# Side-chain swaps in an antibody Fv modelled against GpW

The target was GpW from Gammaproteobacteria: MAYTLEQYEALKAAIAEGALSVRFADRQVTYRSIDEMIRILRLMESDLGLNANSNGGRRFASFSKGF

The starting antibody Fv was: VH: QVQLQESGPGLVKPSETLSLTCTVSGGSSFRRYDSLTWIRQSPGKGLEWIGHISVKGKTKYNPSLKSRLTISIDTSKTQFSLKLSSVTAADTAIYYCVRGHYSFYRMIWGQGTMVTVSS VL: DIQMTQSPSSLSASVGDRVTITCQASQDVYFFLNWYQQKPGKAPKLLIYDASRLQTGVPSRFSGSGSGTDFTFTISSLQPEDIATYFCQHYFYRPSAFGGGTKVEIK

The predicted pose of the binder on its target:
Amino acid sequence: MAYTLEQYEALKAAIAEGALSVRFADRQVTYRSIDEMIRILRLMESDLGLNANSNGGRRFASFSKGF
Amino acid sequence: QVQLQESGPGLVKPSETLSLTCTVSGGSSFRRYDSLTWIRQSPGKGLEWIGHISVKGKTKYNPSLKSRLTISIDTSKTQFSLKLSSVTAADTAIYYCVRGHYSFYRMIWGQGTMVTVSS
Amino acid sequence: DIQMTQSPSSLSASVGDRVTITCQASQDVYFFLNWYQQKPGKAPKLLIYDASRLQTGVPSRFSGSGSGTDFTFTISSLQPEDIATYFCQHYFYRPSAFGGGTKVEIK
Repeated sequence: MAYTLEQYEALKAAIAEGALSVRFADRQVTYRSIDEMIRILRLMESDLGLNANSNGGRRFASFSKGF
Repeated sequence: QVQLQESGPGLVKPSETLSLTCTVSGGSSFRRYDSLTWIRQSPGKGLEWIGHISVKGKTKYNPSLKSRLTISIDTSKTQFSLKLSSVTAADTAIYYCVRGHYSFYRMIWGQGTMVTVSS
Repeated sequence: DIQMTQSPSSLSASVGDRVTITCQASQDVYFFLNWYQQKPGKAPKLLIYDASRLQTGVPSRFSGSGSGTDFTFTISSLQPEDIATYFCQHYFYRPSAFGGGTKVEIK
């Protein structure tokens, strides 16, 4: 796992504001476009197990509550 | 559990400054990527985004209100506030504070406070 | 600024009916779109975020779809407790904006 939830939050906040630069905890990254940032955000979602379906909601590796 | 509560005068005279504070309770300090937002709703009208402030103090304002608007934060008290100057009857609304978080999109709304602008 | 056009402004349906509400953004907002339910005297309640993701604790009969400029909110089988006004909101760019709302009633 290369990504953290904090990195995901940082990238998503930047995309929402239309910014191409993101400060992660240990570095600053400048992207070429919003489309690139969205592609990377989707990779992060896959890596972190953050998937959506027609019934909505986040899915985790297990269905147990309060894991 | 985390709760948000708006506080301030419910009646404000025209031309004066509307001042509201949002207090966050329940033991949760602000996180780096929290979005701290003011939204209002006029009776019979839709919802209007007023503006927001980041935990580091960066603000964005609705251009229609920008010239009259100040949003500020006090991280030590877990509070953020709204000042809207030179109010008119058009500023009569229910005012909500909202704390958003982009991970899992946790969003908490205050219960709202009615502000009436009237002589 | 990005405007949201929501339709219909009101609708009436029977219990068990499928209900569909739409929002159209004046510019691309990608997936940065939320759906809310508001009952009288209460703050809006987030149901769907990021176009299609169901908020925790929200019944599965609620769903959202779309991206870009065209978005759809669906109640698969309308229940009596779903009487409310529903709003969309984009949050891609500032200022954020809400749709005008859709009042849903049971006939």

The site lay mainly on two target helices, one carrying E6, E9, K12 and A16, the other I34, I38, L41 and E45. Initially the heavy chain met the first helix, while the light chain spanned both. Numbering is sequential along each chain.

All structures were computed, and every statement about binding is a prediction from the modelled interface, not a measurement. Each variant was built on, and compared with, the best design so far, the incumbent.

## Heavy-chain Y105R and light-chain F31Q

These swaps left the predicted stability of the complex about unchanged, and the starting design remained the incumbent. Light-chain Q31 only grazed target L41 and R42, where phenylalanine had rested, but light-chain F32 picked up L41, perhaps compensating. Heavy-chain R105 merely brushed target S64.

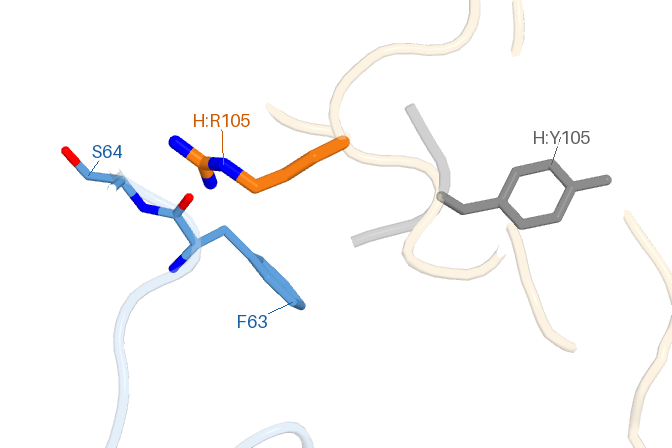
Heavy-chain Y105R near target F63 and S64, with the old side chain gray, the new one orange and target residues blue. Each close-up shows one of several predicted models, with close polar atoms joined by dashes; the description keeps to bonds found in a majority of the models.

## Heavy-chain R32K and Y105Q

With this pair, predicted affinity held about steady, and neither swap was kept. Heavy-chain K32 preserved arginine's salt bridge to target E6, suggesting that either positive side chain served. Heavy-chain 105 had no lasting contact before or after.

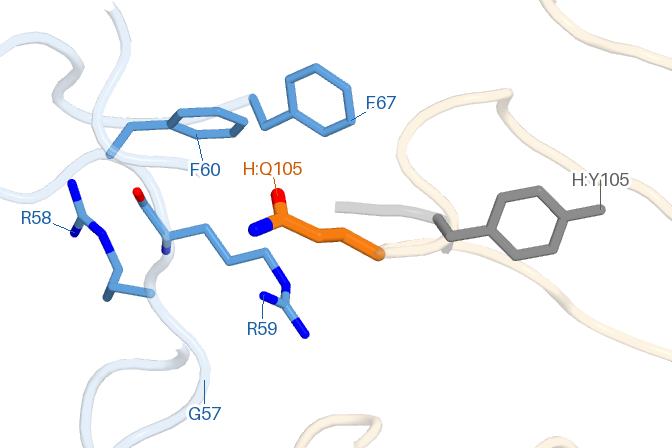
Heavy-chain Y105Q with target R58, R59 and F60.

## Heavy-chain Y105G and light-chain Y93G

Modelled engagement of the target intensified, and this variant became the incumbent. Light-chain 93, in CDR-L3, hydrogen-bonded to target A16 backbone to backbone, which glycine could do equally well. Heavy-chain 105 still made no lasting contact. The binder repositioned and heavy-chain R31 gained a salt bridge to target E9. Removing bulk may have allowed this, though neither swap was tested alone.

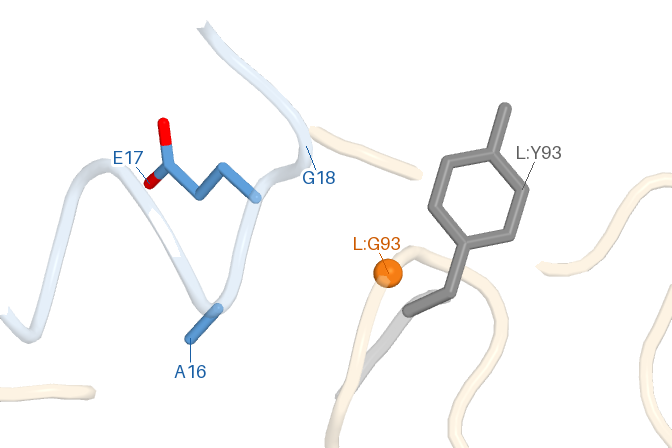
Light-chain Y93G beside target A16, E17 and G18.

## Heavy-chain H52K, Y102D and S103M with light-chain S52V

The computed complex was about as stable as before, so the incumbent stood. Heavy-chain K52 formed a salt bridge with target E17, and heavy-chain M103 took over the backbone hydrogen bond to target K12. However, heavy-chain D102 gave up tyrosine's packing against target K12, A13 and A16, and the salt bridges of heavy-chain R31 and R32 disappeared. Gains apparently balanced losses.

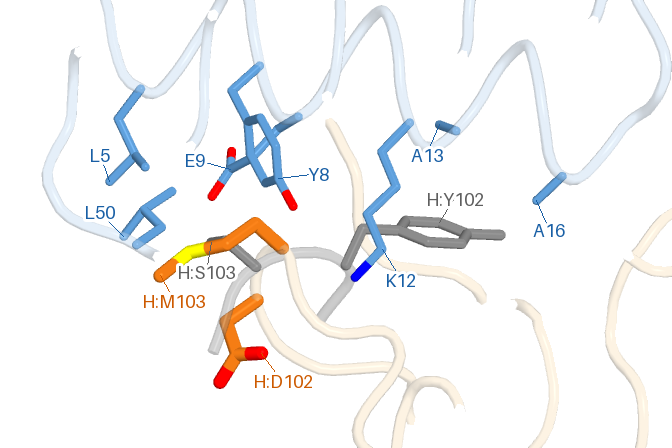
Heavy-chain S103M and Y102D with target L5, E9, K12 and A16.

## Heavy-chain Y33E and H101N with light-chain D50Y and R53L

Predicted affinity fell with this set, which was discarded. Heavy-chain E33 lost the ring's contacts with target E6, E9 and A10, plausibly repelled by that acidic patch, and heavy-chain N101 lost the hydrogen bond to E9. In CDR-L2, the salt bridges from light-chain D50 to target K12 and light-chain R53 to target E45 vanished, although the new tyrosine hydrogen-bonded to E45.

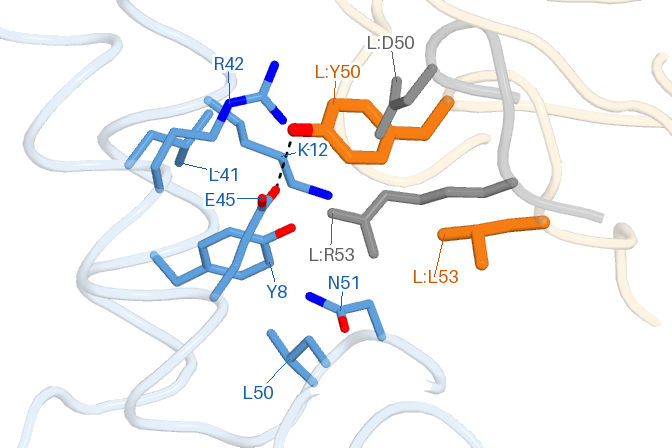
Light-chain D50Y and R53L with target K12, R42 and E45.

## Heavy-chain F104L and light-chain F92S

Modelled engagement waned, and the incumbent was retained. Heavy-chain F104 had lain against target L5 and L50, and light-chain F92 against target I15 and I34. Neither replacement held those contacts as the binder moved. Serine was probably too small and polar to cover the isoleucines.

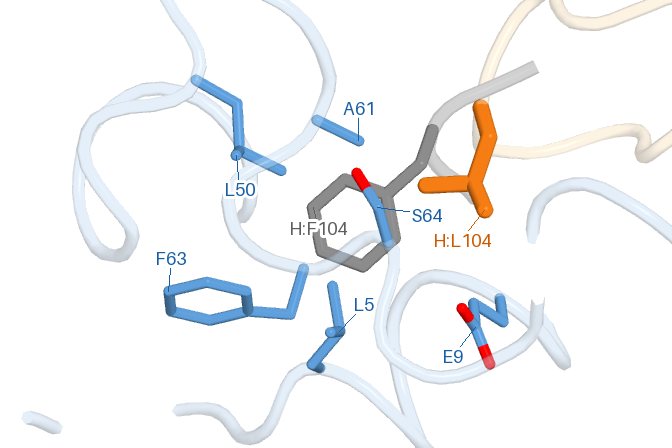
Heavy-chain F104L with target L5, L50 and F63.

## Light-chain F31W, F32W, Y91D and G93R

Together these swaps destabilized the predicted complex and were dropped. Both tryptophans still reached the target's helices, but light-chain D91 lost the packing against target A16, and light-chain R93 ceded its backbone bond with A16 to neighbouring R94. Both CDR-L2 salt bridges broke, possibly because the larger rings displaced the light chain.

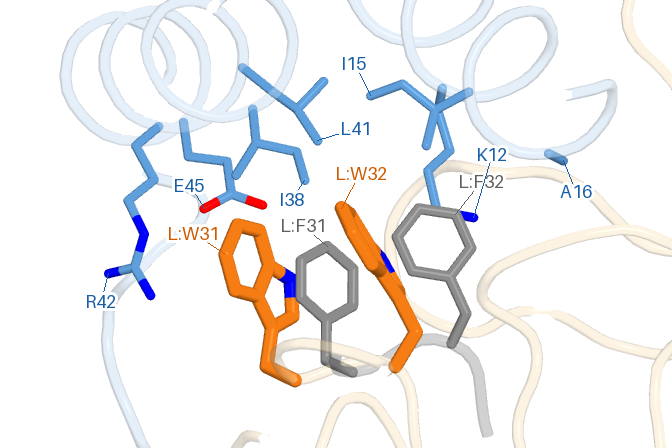
Light-chain F32W and F31W with target K12, I15, I38 and L41.

## Heavy-chain Y102K and light-chain Q55H

Predicted affinity rose with this pair, giving a new incumbent. Heavy-chain 102, in CDR-H3, traded packing against target K12, A13 and A16 for a salt bridge with target E17, while heavy-chain S103 assumed the backbone bond to K12. Light-chain 55 stayed off the interface, making lysine the likelier, though unproven, contributor.

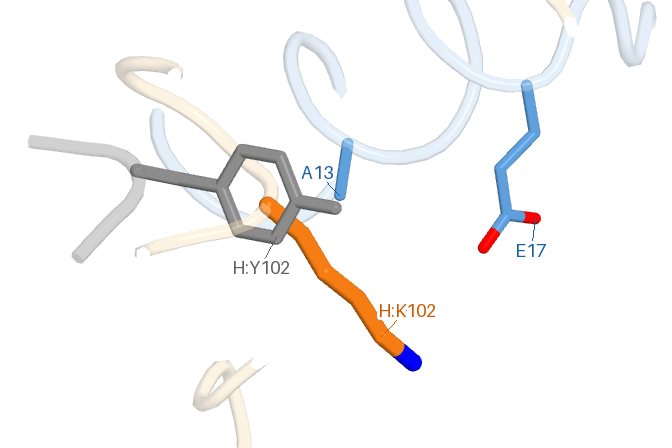
Heavy-chain Y102K with target A13 and E17.

## Heavy-chain H101Y and light-chain Y91F

Modelled engagement waned sharply, and the variant was set aside. Heavy-chain Y101 lost histidine's hydrogen bond to target E9, light-chain F91 left target A16 for S64, and heavy-chain Y33 lost target E9 and A13. The larger ring at heavy-chain 101 may have fitted poorly, but the missing light-chain hydroxyl could also have mattered.

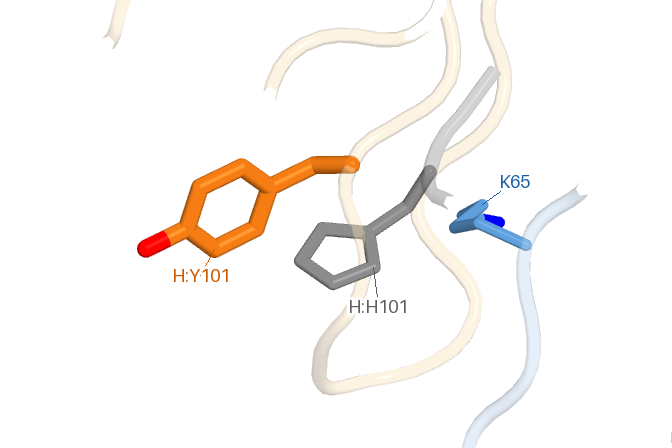
Heavy-chain H101Y near target K65.

## Heavy-chain Y33E, F104V and R106K with light-chain Y30R

The computed complex was destabilized, so nothing carried forward. None of the new heavy-chain residues held the target: E33 abandoned the first helix, while V104 and K106 released contacts that included the target's C-terminal tail. Light-chain R30 gained a salt bridge to target D35 but lost target I34.

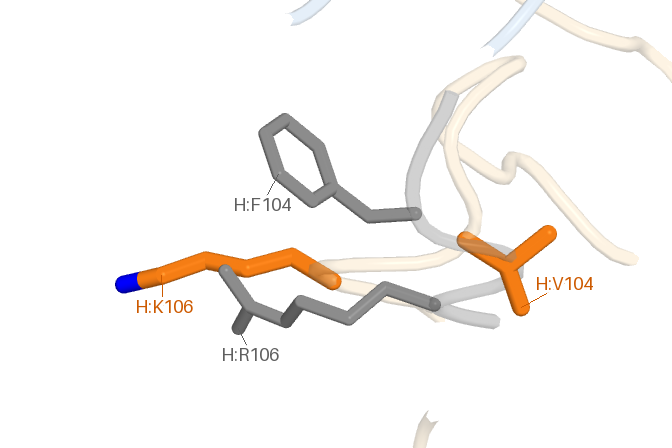
Heavy-chain R106K and F104V, with no target residue close enough to be drawn.

## Heavy-chain R106Y and light-chain H55W

Predicted affinity stayed about level, as did the incumbent's standing. Heavy-chain Y106 lost arginine's hydrogen bonds to the backbone of target S64 and F67, and light-chain W55 remained off the interface. Those tail contacts therefore seemed dispensable.

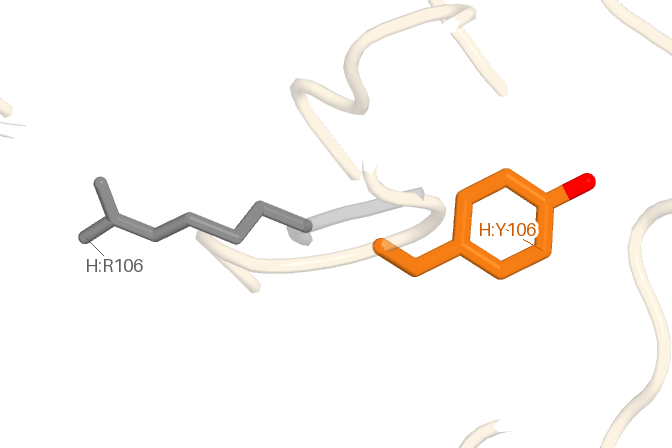
Heavy-chain R106Y, with no target residue near enough to show.

## Heavy-chain H101S, S103A, F104G and M107D

Modelled engagement intensified, and this variant replaced the incumbent. Heavy-chain A103 kept the backbone bond to target K12 and nestled against K12 and A13, while heavy-chain Y33 gained a hydrogen bond to target E6. Heavy-chain S101 and G104 gave up their predecessors' contacts with target E9, Y8 and the tail, and D107 made none. A slimmer CDR-H3 perhaps seated better, although no single swap could be credited.

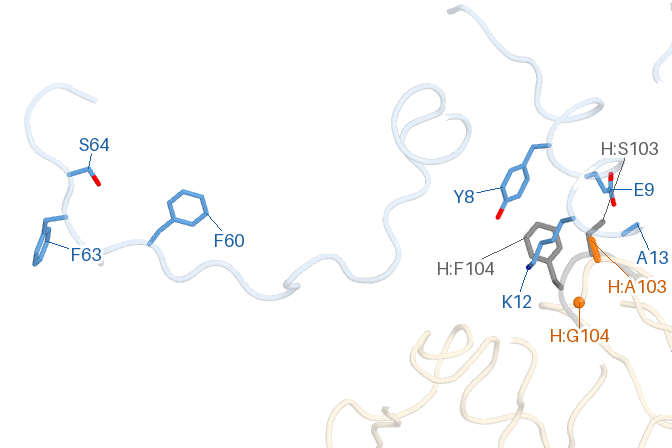
Heavy-chain S103A and F104G with target Y8, E9, K12 and A13.

## Heavy-chain Y33E and light-chain Y91F

This pair destabilized the predicted complex and was not kept. Heavy-chain E33 lost the hydrogen bond to target E6 and the packing along E6, E9, A10 and A13, again consistent with charge repulsion. Light-chain F91 also loosened its contact with target A16.

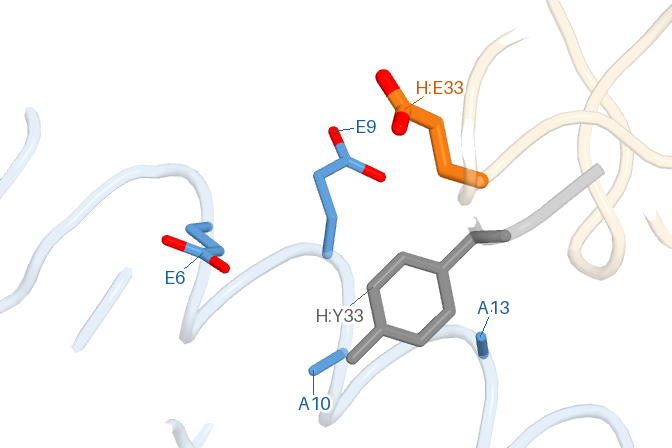
Heavy-chain Y33E with target E6, E9, A10 and A13.

## Light-chain F31N, F32V, F92Y and R94Q

Predicted affinity fell steeply, leaving the incumbent in place. The light-chain phenylalanines had covered target I15, I34, I38 and L41, and light-chain R94 had bonded to the backbone of target A16. The variant could not be placed reliably on the target, so its contacts were unknown; lost hydrophobic coverage was a plausible cause.

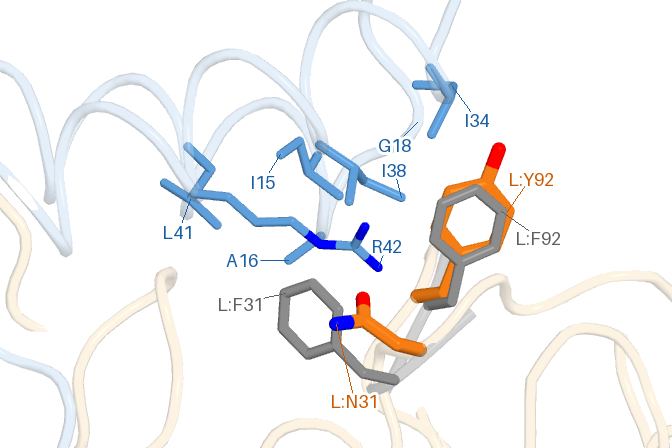
Light-chain F92Y and F31N with target I15, I34, I38 and L41.

## Heavy-chain R32K and Y33F with light-chain Y30T and R53N

Modelled engagement waned markedly, and these swaps were discarded. Heavy-chain K32 kept its salt bridge, but heavy-chain F33, lacking the hydroxyl, lost target E6. Light-chain T30 no longer reached target I34, and light-chain N53 lost the salt bridge to target E45 and the bond to target L50's backbone. These losses probably compounded.

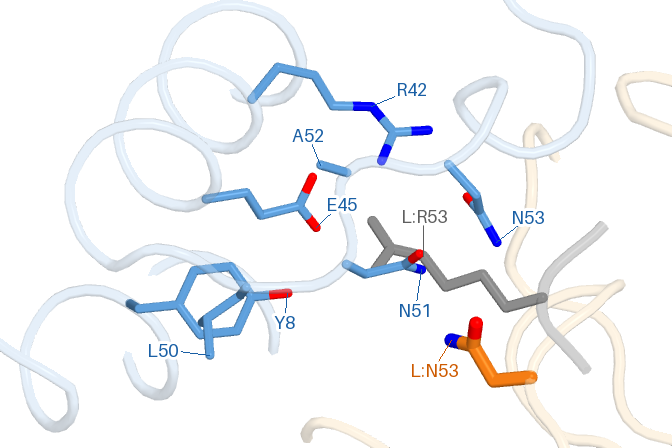
Light-chain R53N with target R42, E45, L50 and A52.

## Heavy-chain R32K and light-chain S52D

The computed complex was essentially as stable as before, and the incumbent stayed. Heavy-chain K32 again paired with target E6. Light-chain D52 only skimmed target A52 and S54, while light-chain R53 lost its bond to target L50 at little apparent cost.

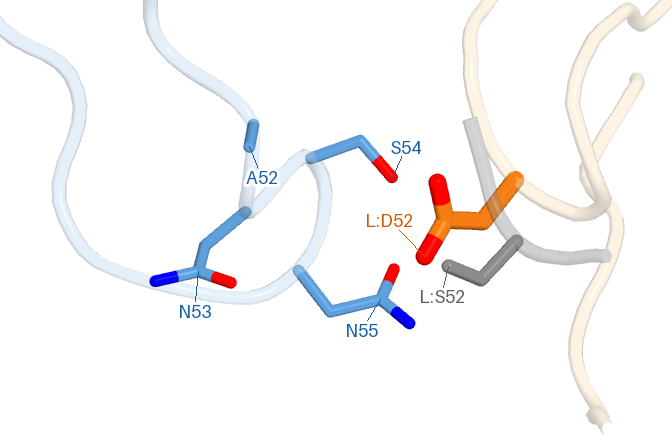
Light-chain S52D near target A52 and S54.

## The best design and what GpW favored

The best design carried heavy-chain H101S, Y102K, S103A, F104G, Y105G and M107D with light-chain Q55H and Y93G. Its interface was modelled with confidence, and its predicted binding far exceeded the starting design's.

Its sequence was: VH: QVQLQESGPGLVKPSETLSLTCTVSGGSSFRRYDSLTWIRQSPGKGLEWIGHISVKGKTKYNPSLKSRLTISIDTSKTQFSLKLSSVTAADTAIYYCVRGSKAGGRDIWGQGTMVTVSS VL: DIQMTQSPSSLSASVGDRVTITCQASQDVYFFLNWYQQKPGKAPKLLIYDASRLHTGVPSRFSGSGSGTDFTFTISSLQPEDIATYFCQHYFGRPSAFGGGTKVEIK

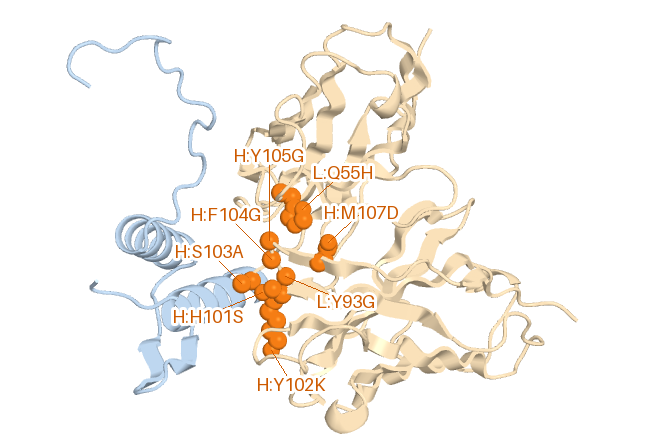
The final complex, with the target pale blue, the binder pale orange and side chains differing from the start as orange spheres.

The predictions favored aromatic side chains at light-chain 30, 31, 32 and 92 over the target's hydrophobic I15, I34, I38 and L41, with light-chain Y91 against target A16. Complementary charges bordered this patch: light-chain D50 for target K12, light-chain R53 for target E45, and arginine or lysine at heavy-chain 32 for target E6. Heavy-chain 33 was best left as tyrosine, offering both a ring and a hydroxyl to the first helix.

Small residues suited heavy-chain 103 and light-chain 93, whose backbones bonded to target K12 and A16, and a generally compact CDR-H3 fared well. Heavy-chain K102 arrived with a predicted gain, though its salt bridge did not persist in the final model.

Because swaps always came in groups, the cautions remain inferences. The predictions argued against glutamate at heavy-chain 33, tyrosine at heavy-chain 101, replacing light-chain Y91, breaking the CDR-L2 salt bridges, and stripping several light-chain aromatics at once.